The starting design was a 94-residue helical minibinder directed at a DUF2783 domain-containing protein from Bradyrhizobium. It could not be placed on the target with any certainty, so it had no defined interface. All structures and outcomes described here are unverified predictions, computed rather than measured.

Target sequence: MMRMSENEHRVVNDLVEEIMDELRGEPAAVQIKVAFAVLAKVISGAARHDPEELKRAAVELNQLMNAVQ

Starting design: MSEEERREIERRIRRIREEFYEEAFELLDHGKLSSKVLLKILKNFAAIHIIEALLRHNFIDDEIEEFVENVERWHRRLRRLLKKLERRLRRRRR

Backbone model:
């Protein structure tokens, strides 16, 4: 199984930049709430189409939350 | 897992989501939150929505049950932190 390629990283970075350009000018609270809403929509779609990947994301998040200690 | 156990998990997570939106989202409007606090809020938000989405599509197993327990613990920790911050923000406005 191949990991994310350098091209995939570039595509992600380009998309993030485009999104940030659309958000620039909005109050900080609005930008944060939009980011949360988009994440919730992505999570919902992932559960429908790729629940195993979402389970892997849950494992990674659990590790991140526990790493503080 | 039994249908009753699944319903109980759903109730637990729904309560956590409601508390999160009522408490964390309100603070986003009113206070300056450090990036460290914002990241904790984001992680809890993601965990809550992951569990709800998996429950909605009936993808619950023993690993997810353990994850639910961890999310409940993290939510309690987050609530304590947010209440301390809310009190400090209100006093500083005076």

Each mutant was compared with the parent sequence, meaning the best design up to that point.

For L42M/F67M, computed binding to the target was essentially unaltered. This mutant did adopt a defined position, with Met42 of the binder's second helix against target Phe36, and Met67 of its third helix against target Ala58, Leu61 and Asn62. Flexible, nonpolar methionine is compatible with such surfaces, but the contacts brought no clear advantage, and the starting design remained the parent.

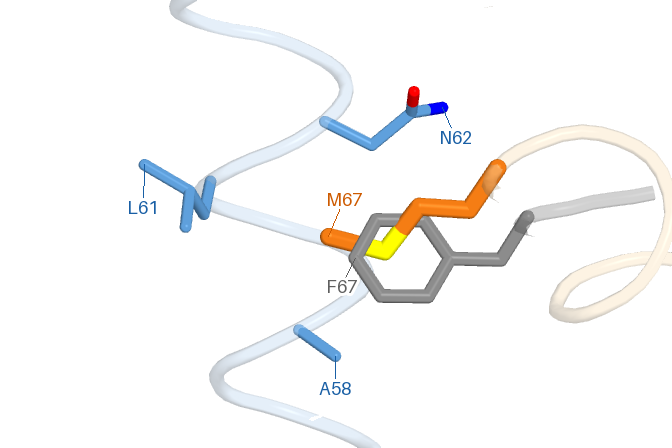
The F67M swap near target Ala58, Leu61 and Asn62, with the old side chain in gray, the new one in orange and target residues in blue. The close-ups each come from a single predicted structure, whose polar contacts are dashed; only those that persist from model to model count as bonds in the text.

Introducing I50S/F67Y decreased the binder's predicted affinity. The first swap replaced a hydrophobic side chain in the second helix with a small polar one, and the second added a hydroxyl to an aromatic ring. Both could make burial less favorable, but neither parent nor mutant docked reliably, so this could not be checked against contacts.

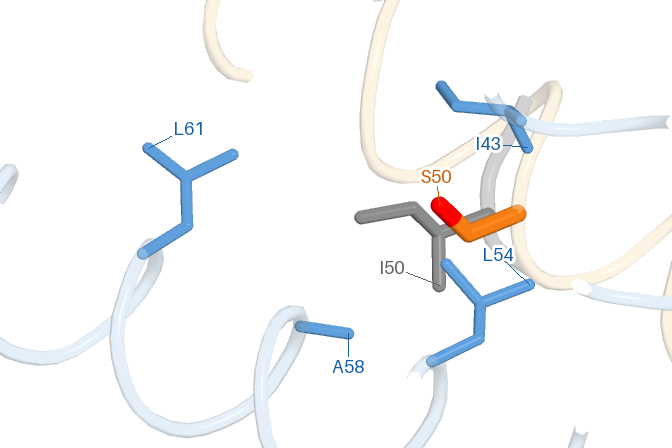
The I50S swap with target Ile43, Leu54, Ala58 and Leu61.

With L38I/A53V/F67Y, modelled binding was down relative to the parent sequence. Two β-branched residues entered the second helix, and the placement stayed uncertain. Tyr67 was shared with the previous mutant, which made it a suspect, although it was never tested alone.

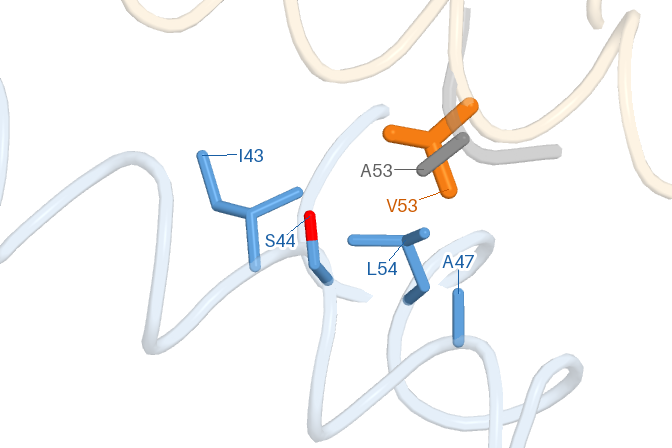
The A53V swap with target Ile43, Ser44, Ala47 and Leu54.

Binding after H49S was predicted to be worse than that of the parent. The swap traded an imidazole ring in the second helix for a short hydroxyl side chain. No dependable complex emerged before or after, so contacts offered no explanation.

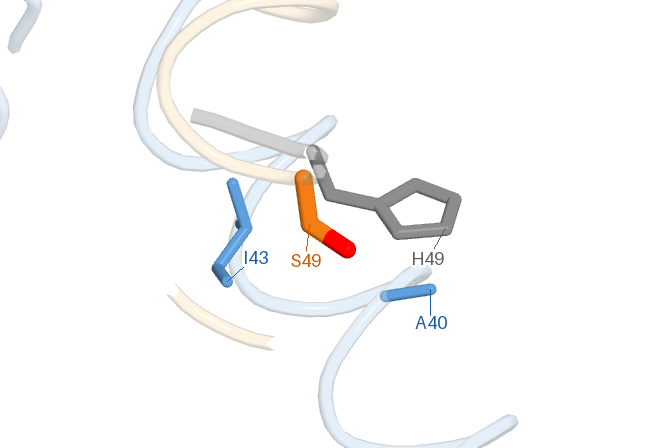
The H49S swap with target Ala40 and Ile43.

For L28I, the computation gave tighter binding. The binder now settled into a defined position, with Ile28 of its first helix resting on target Ala29 and Ile32. Leucine and isoleucine differ only in branching, so the gain presumably reflected shape, perhaps a better fit to this small hydrophobic patch. L28I was carried forward.

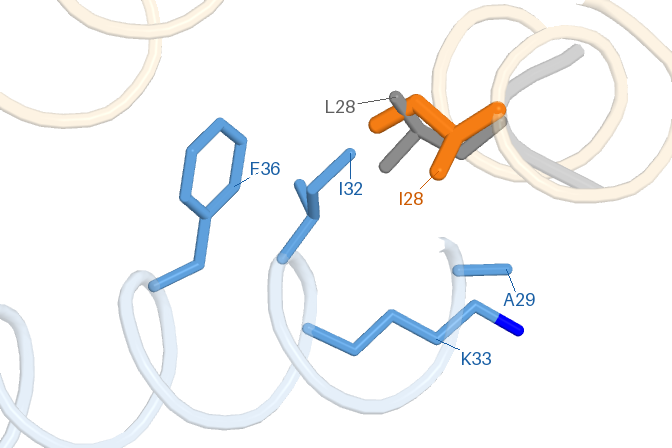
The L28I swap with target Ala29, Ile32, Lys33 and Phe36.

Introducing H49S into this new parent lowered its predicted affinity. Here the binder's His49 had lain against target Ala40 and Ile43, whereas the serine mutant had no reliable placement. Serine was probably too short and polar to cover that nonpolar surface, which would fit the loss in both backgrounds.

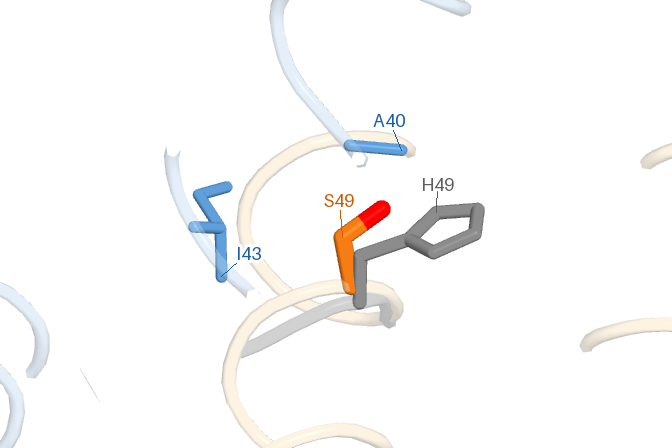
The H49S swap in the Ile28 background, with target Ala40 and Ile43.

With W74H, modelled binding rose above that of the parent sequence. Trp74, in the binder's third helix, had leaned on target Asn62 and Met65. His74 kept the contact with Met65 and formed hydrogen bonds to its backbone and to target Asn66. Nearby, binder Phe67 reached target Leu61, and binder Asn70 gained contact with target Asn62 and a hydrogen bond to Asn66. The smaller, more polar ring apparently suited this asparagine-rich stretch and may have let the helix sit closer. W74H was retained.

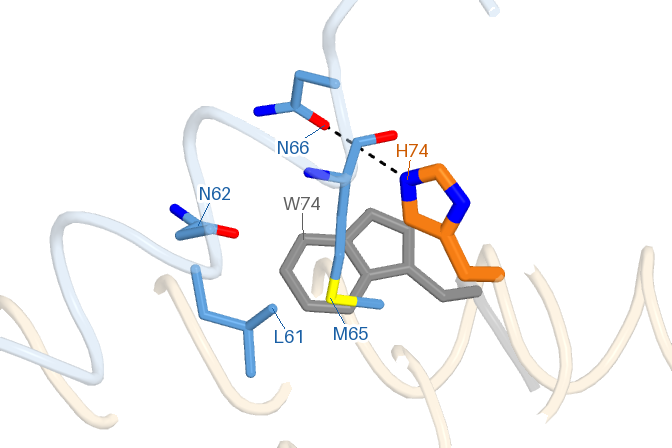
The W74H swap with target Leu61, Asn62, Met65 and Asn66.

Binding after N44V was expected to be on par with that of the parent. Asparagine and valine at this second-helix position both only grazed target Met65, so the added hydrophobicity probably had little to act on. Binder Phe45 lost its contact with target Leu39 without evident cost. The swap was not kept.

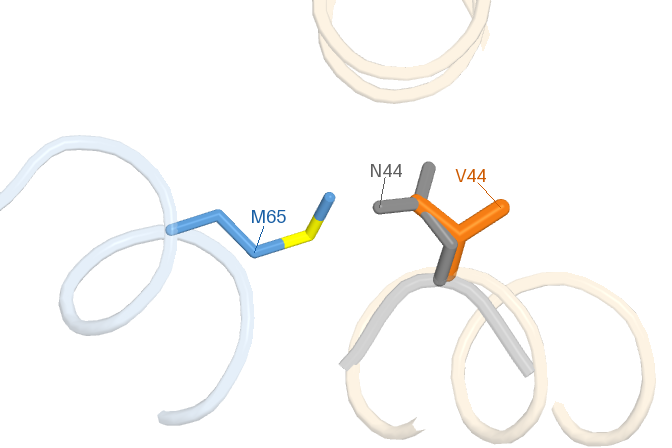
The N44V swap with target Met65.

For H57F/N70Q, computed binding was much weaker, and the complex was no longer well defined. The binder's His57, at the end of the second helix, had rested on target Ala47 and Arg48, while its Asn70 had been hydrogen-bonded to target Asn62 and Asn66. Phenylalanine may have been too bulky, or the extra methylene of glutamine may have misplaced the amide; the two effects could not be separated.

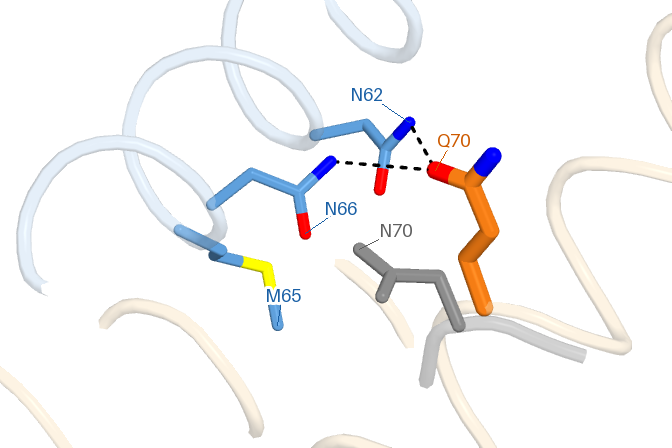
The N70Q swap with target Asn62, Met65 and Asn66.

Introducing I28K/I41A/F45M sharply decreased predicted affinity and left the binder without a settled position. In the parent, Ile28 had touched target Ala29, Ile32 and Lys33, Ile41 had met target Phe36, and Phe45 had covered target Phe36, Leu39 and Ala40. The mutant put a positive charge beside the target's lysine, shortened one hydrophobic side chain and removed an aromatic ring. Together, these changes probably dismantled the nonpolar cluster around target Phe36.

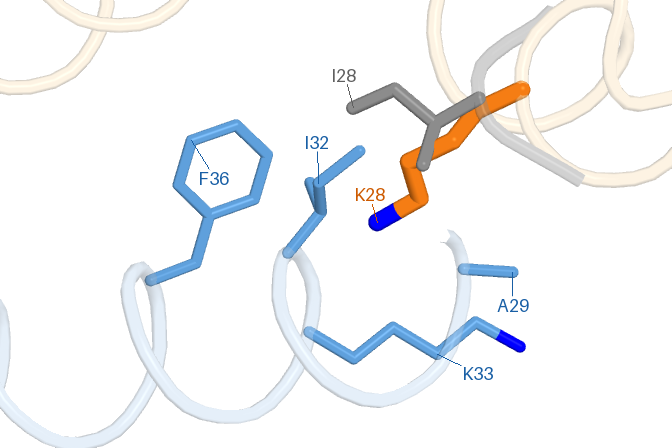
The I28K swap with target Ala29, Ile32, Lys33 and Phe36.

With F59N/F67M, modelled binding fell far below that of the parent sequence, and docking became uncertain. Binder Phe59, in the loop after the second helix, had lain against target Pro51 and Glu52, and binder Phe67 against target Ala58, Leu61 and Asn62. Met67 had been tolerated alongside L42M, which cast some suspicion on the polar Asn59, but the background differed and neither swap was isolated.

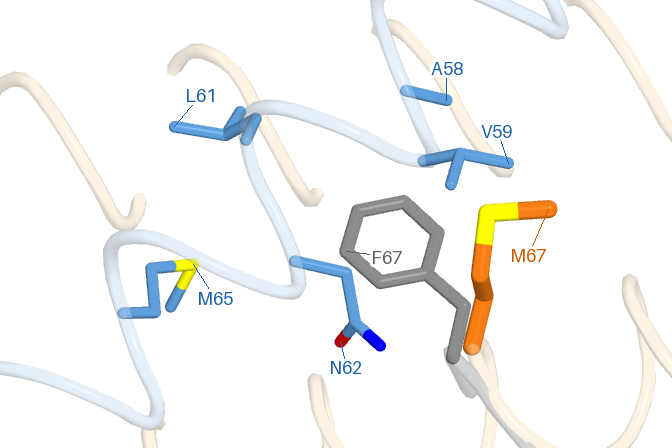
The F67M swap with target Ala58, Val59, Leu61, Asn62 and Met65.

Binding after F20Y/D29E/N70G was predicted to be far worse than that of the parent, with no trustworthy arrangement of the two chains. In the binder's first helix, Phe20 had only brushed target Phe36, while Asp29 had formed a salt bridge with target Lys33. Glutamate preserved that charge but altered its reach. Glycine at position 70 removed the amide that had bonded to target Asn62 and Asn66, and could also have loosened the third helix. This made N70G a plausible, though unproven, cause.

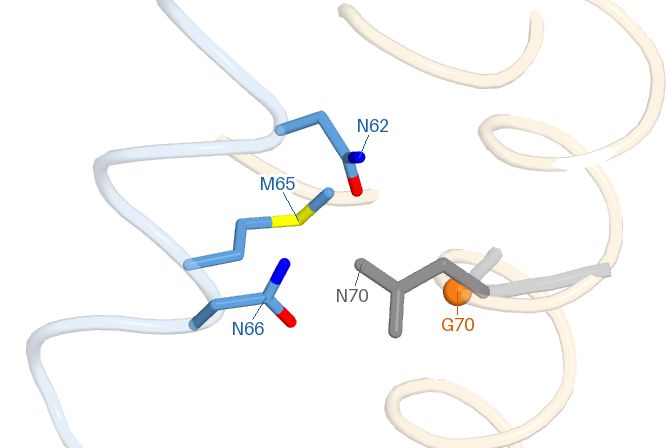
The N70G swap with target Asn62, Met65 and Asn66.

For H57V/F59A, the computed result was tighter binding. Binder Val57 preserved the histidine's contacts with target Ala47 and Arg48. Binder Ala59 gave up the ring that had met target Pro51 and Glu52, and its backbone formed a hydrogen bond to target Lys55. The binder's Ala53 also reached target Ile43, and its Leu54 reached target Pro51 and Lys55. Smaller side chains seemed to let this end of the helix approach more closely, outweighing the loss of binder Glu63's salt bridge to target Lys55 and of the contacts of binder Phe67 and Val71 with target Leu61 and Met65, respectively. Both swaps were carried forward.

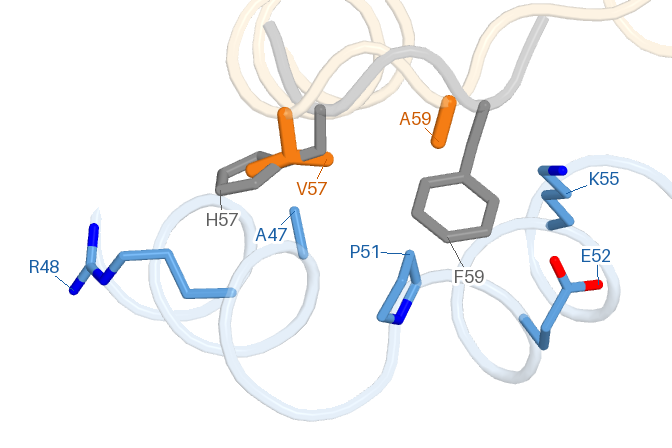
The H57V and F59A swaps with target Ala47, Arg48, Pro51, Glu52 and Lys55.

Introducing K43Y/R56E/E63T increased predicted affinity. Lys43, in the binder's second helix, had contacted target Leu61 and Met65, and Tyr43 extended this to Leu64 and Val68. Binder Lys36, Leu39 and Lys40 also closed on target Val68, although binder Asn70 lost its hydrogen bond to target Asn66. Binder Glu56, like the arginine before it, only skimmed target Ser44, and Thr63 lightly touched target Lys55 where the glutamate had held no lasting contact. A broad ring on a hydrophobic patch was the likeliest source of the gain, but it was not tested separately. All three swaps were retained.

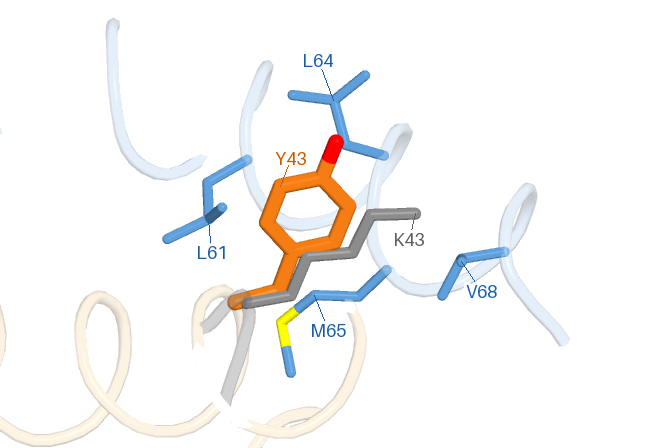
The K43Y swap with target Leu61, Leu64, Met65 and Val68.

With F45Q, modelled binding was down against the parent sequence. Binder Phe45 had spanned target Phe36 and Ala40, whereas glutamine reached only Phe36. Farther away, binder Asn70 regained its hydrogen bond to target Asn66, but binder His74 and Arg77 drew back from target Asn66 and Gln69, respectively. A polar amide was probably a poor substitute for an aromatic ring on this nonpolar surface.

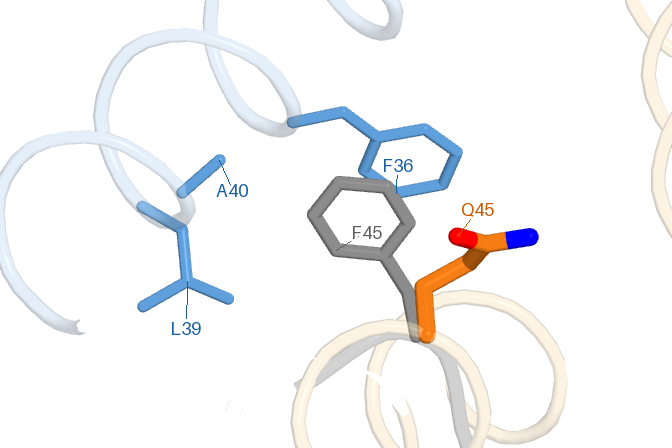
The F45Q swap with target Phe36, Leu39 and Ala40.

Binding after I64R was expected to be far worse than that of the parent. Ile64, in the loop before the binder's third helix, had rested against target Lys55, while arginine made no persistent contact with the target. A new contact between binder Ala47 and target Leu61 did not compensate. The swap likely exchanged nonpolar contact with the lysine's aliphatic stem for repulsion between positive charges.

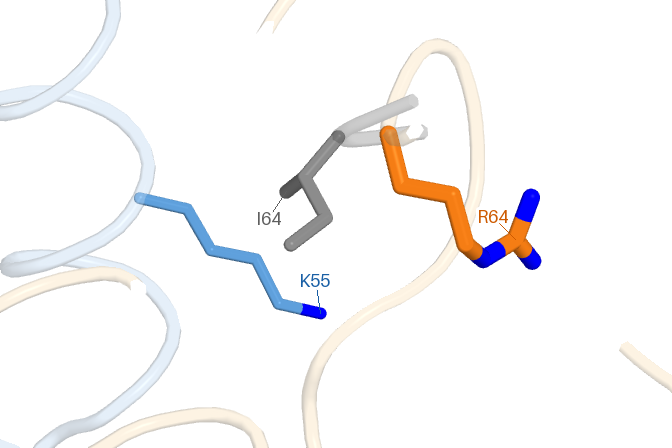
The I64R swap with target Lys55.

For A47Y/V57N/R77Y, computed binding was weaker. Binder Ala47 had touched target Met65, and Tyr47 additionally reached Ala58, Leu61 and Asn62. Binder Asn57 kept target Ala47 but lost Arg48, while binder Tyr77 met target Gln69 as the arginine had. Binder Arg73 and His74 gained hydrogen bonds to target Asn66 and Asn62, respectively, yet binder Lys36, Leu39 and Tyr43 all lost target Val68. The large ring at position 47 may have wedged the helices apart, although the other swaps could have contributed. The parent was kept.

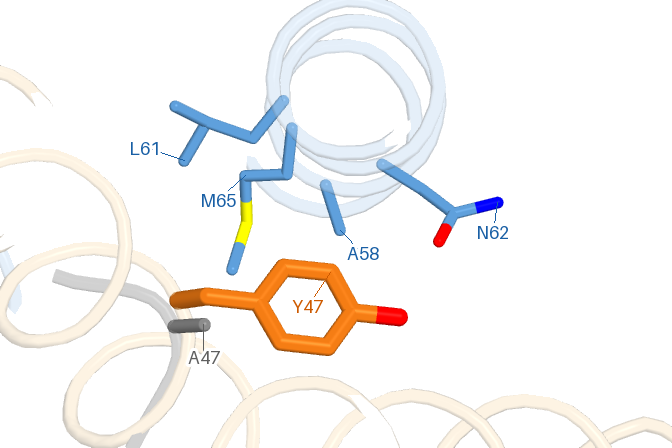
The A47Y swap with target Ala58, Leu61, Asn62 and Met65.

The best design overall was L28I/K43Y/R56E/H57V/F59A/E63T/W74H. It was predicted to bind far better than the starting design, through a confidently modelled interface.

Final sequence: MSEEERREIERRIRRIREEFYEEAFELIDHGKLSSKVLLKILYNFAAIHIIEALLEVNAIDDTIEEFVENVERHHRRLRRLLKKLERRLRRRRR

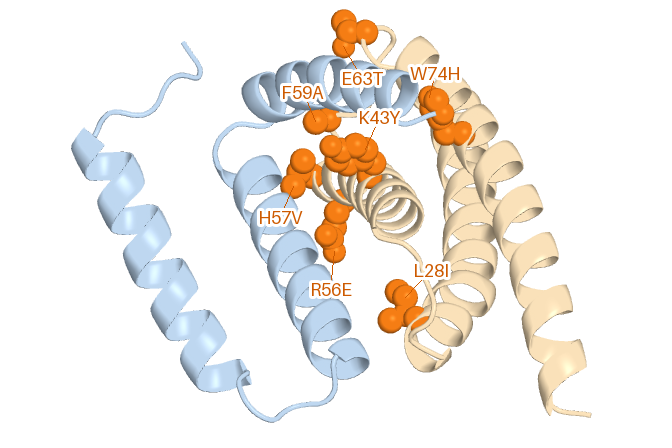
The final complex, with the target in pale blue, the binder in pale orange and side chains that differ from the starting design as orange spheres.

Overall, the predictions favored broad nonpolar coverage of the target's helices, with polar partners at the edges. The target surface from Ala29 to Ala40, centered on Phe36, was best served by isoleucine at binder position 28 and phenylalanine at 45, supported by Phe25, Leu38, Ile41 and Leu42, with Asp29 pairing with target Lys33. Binder His49, Ile50, Ala53 and Leu54 covered the region around target Ile43 and Leu54. The target's Leu61, Leu64, Met65 and Val68 accommodated an aromatic ring at binder position 43, with Phe67 nearby on target Ala58 and Asn62.

Near target Ala47 to Lys55, the favored combination was compact side chains at binder positions 57 and 59, hydrophobic Ile64, and acidic Asp61, which paired with target Lys55 despite lying close to Glu52. At target Asn62 and Asn66, the predictions preferred histidine over tryptophan at binder position 74, and both mutants that replaced Asn70 fared much worse, though each carried other swaps.

The clearest changes to avoid were serine at binder position 49, glutamine at 45 and arginine at 64. Lysine at 28 and tyrosine at 47 or 67 were disfavored only in combination with other swaps. New contacts alone did not ensure better predicted binding, particularly when existing hydrophobic contacts, such as those around target Val68, were lost in exchange.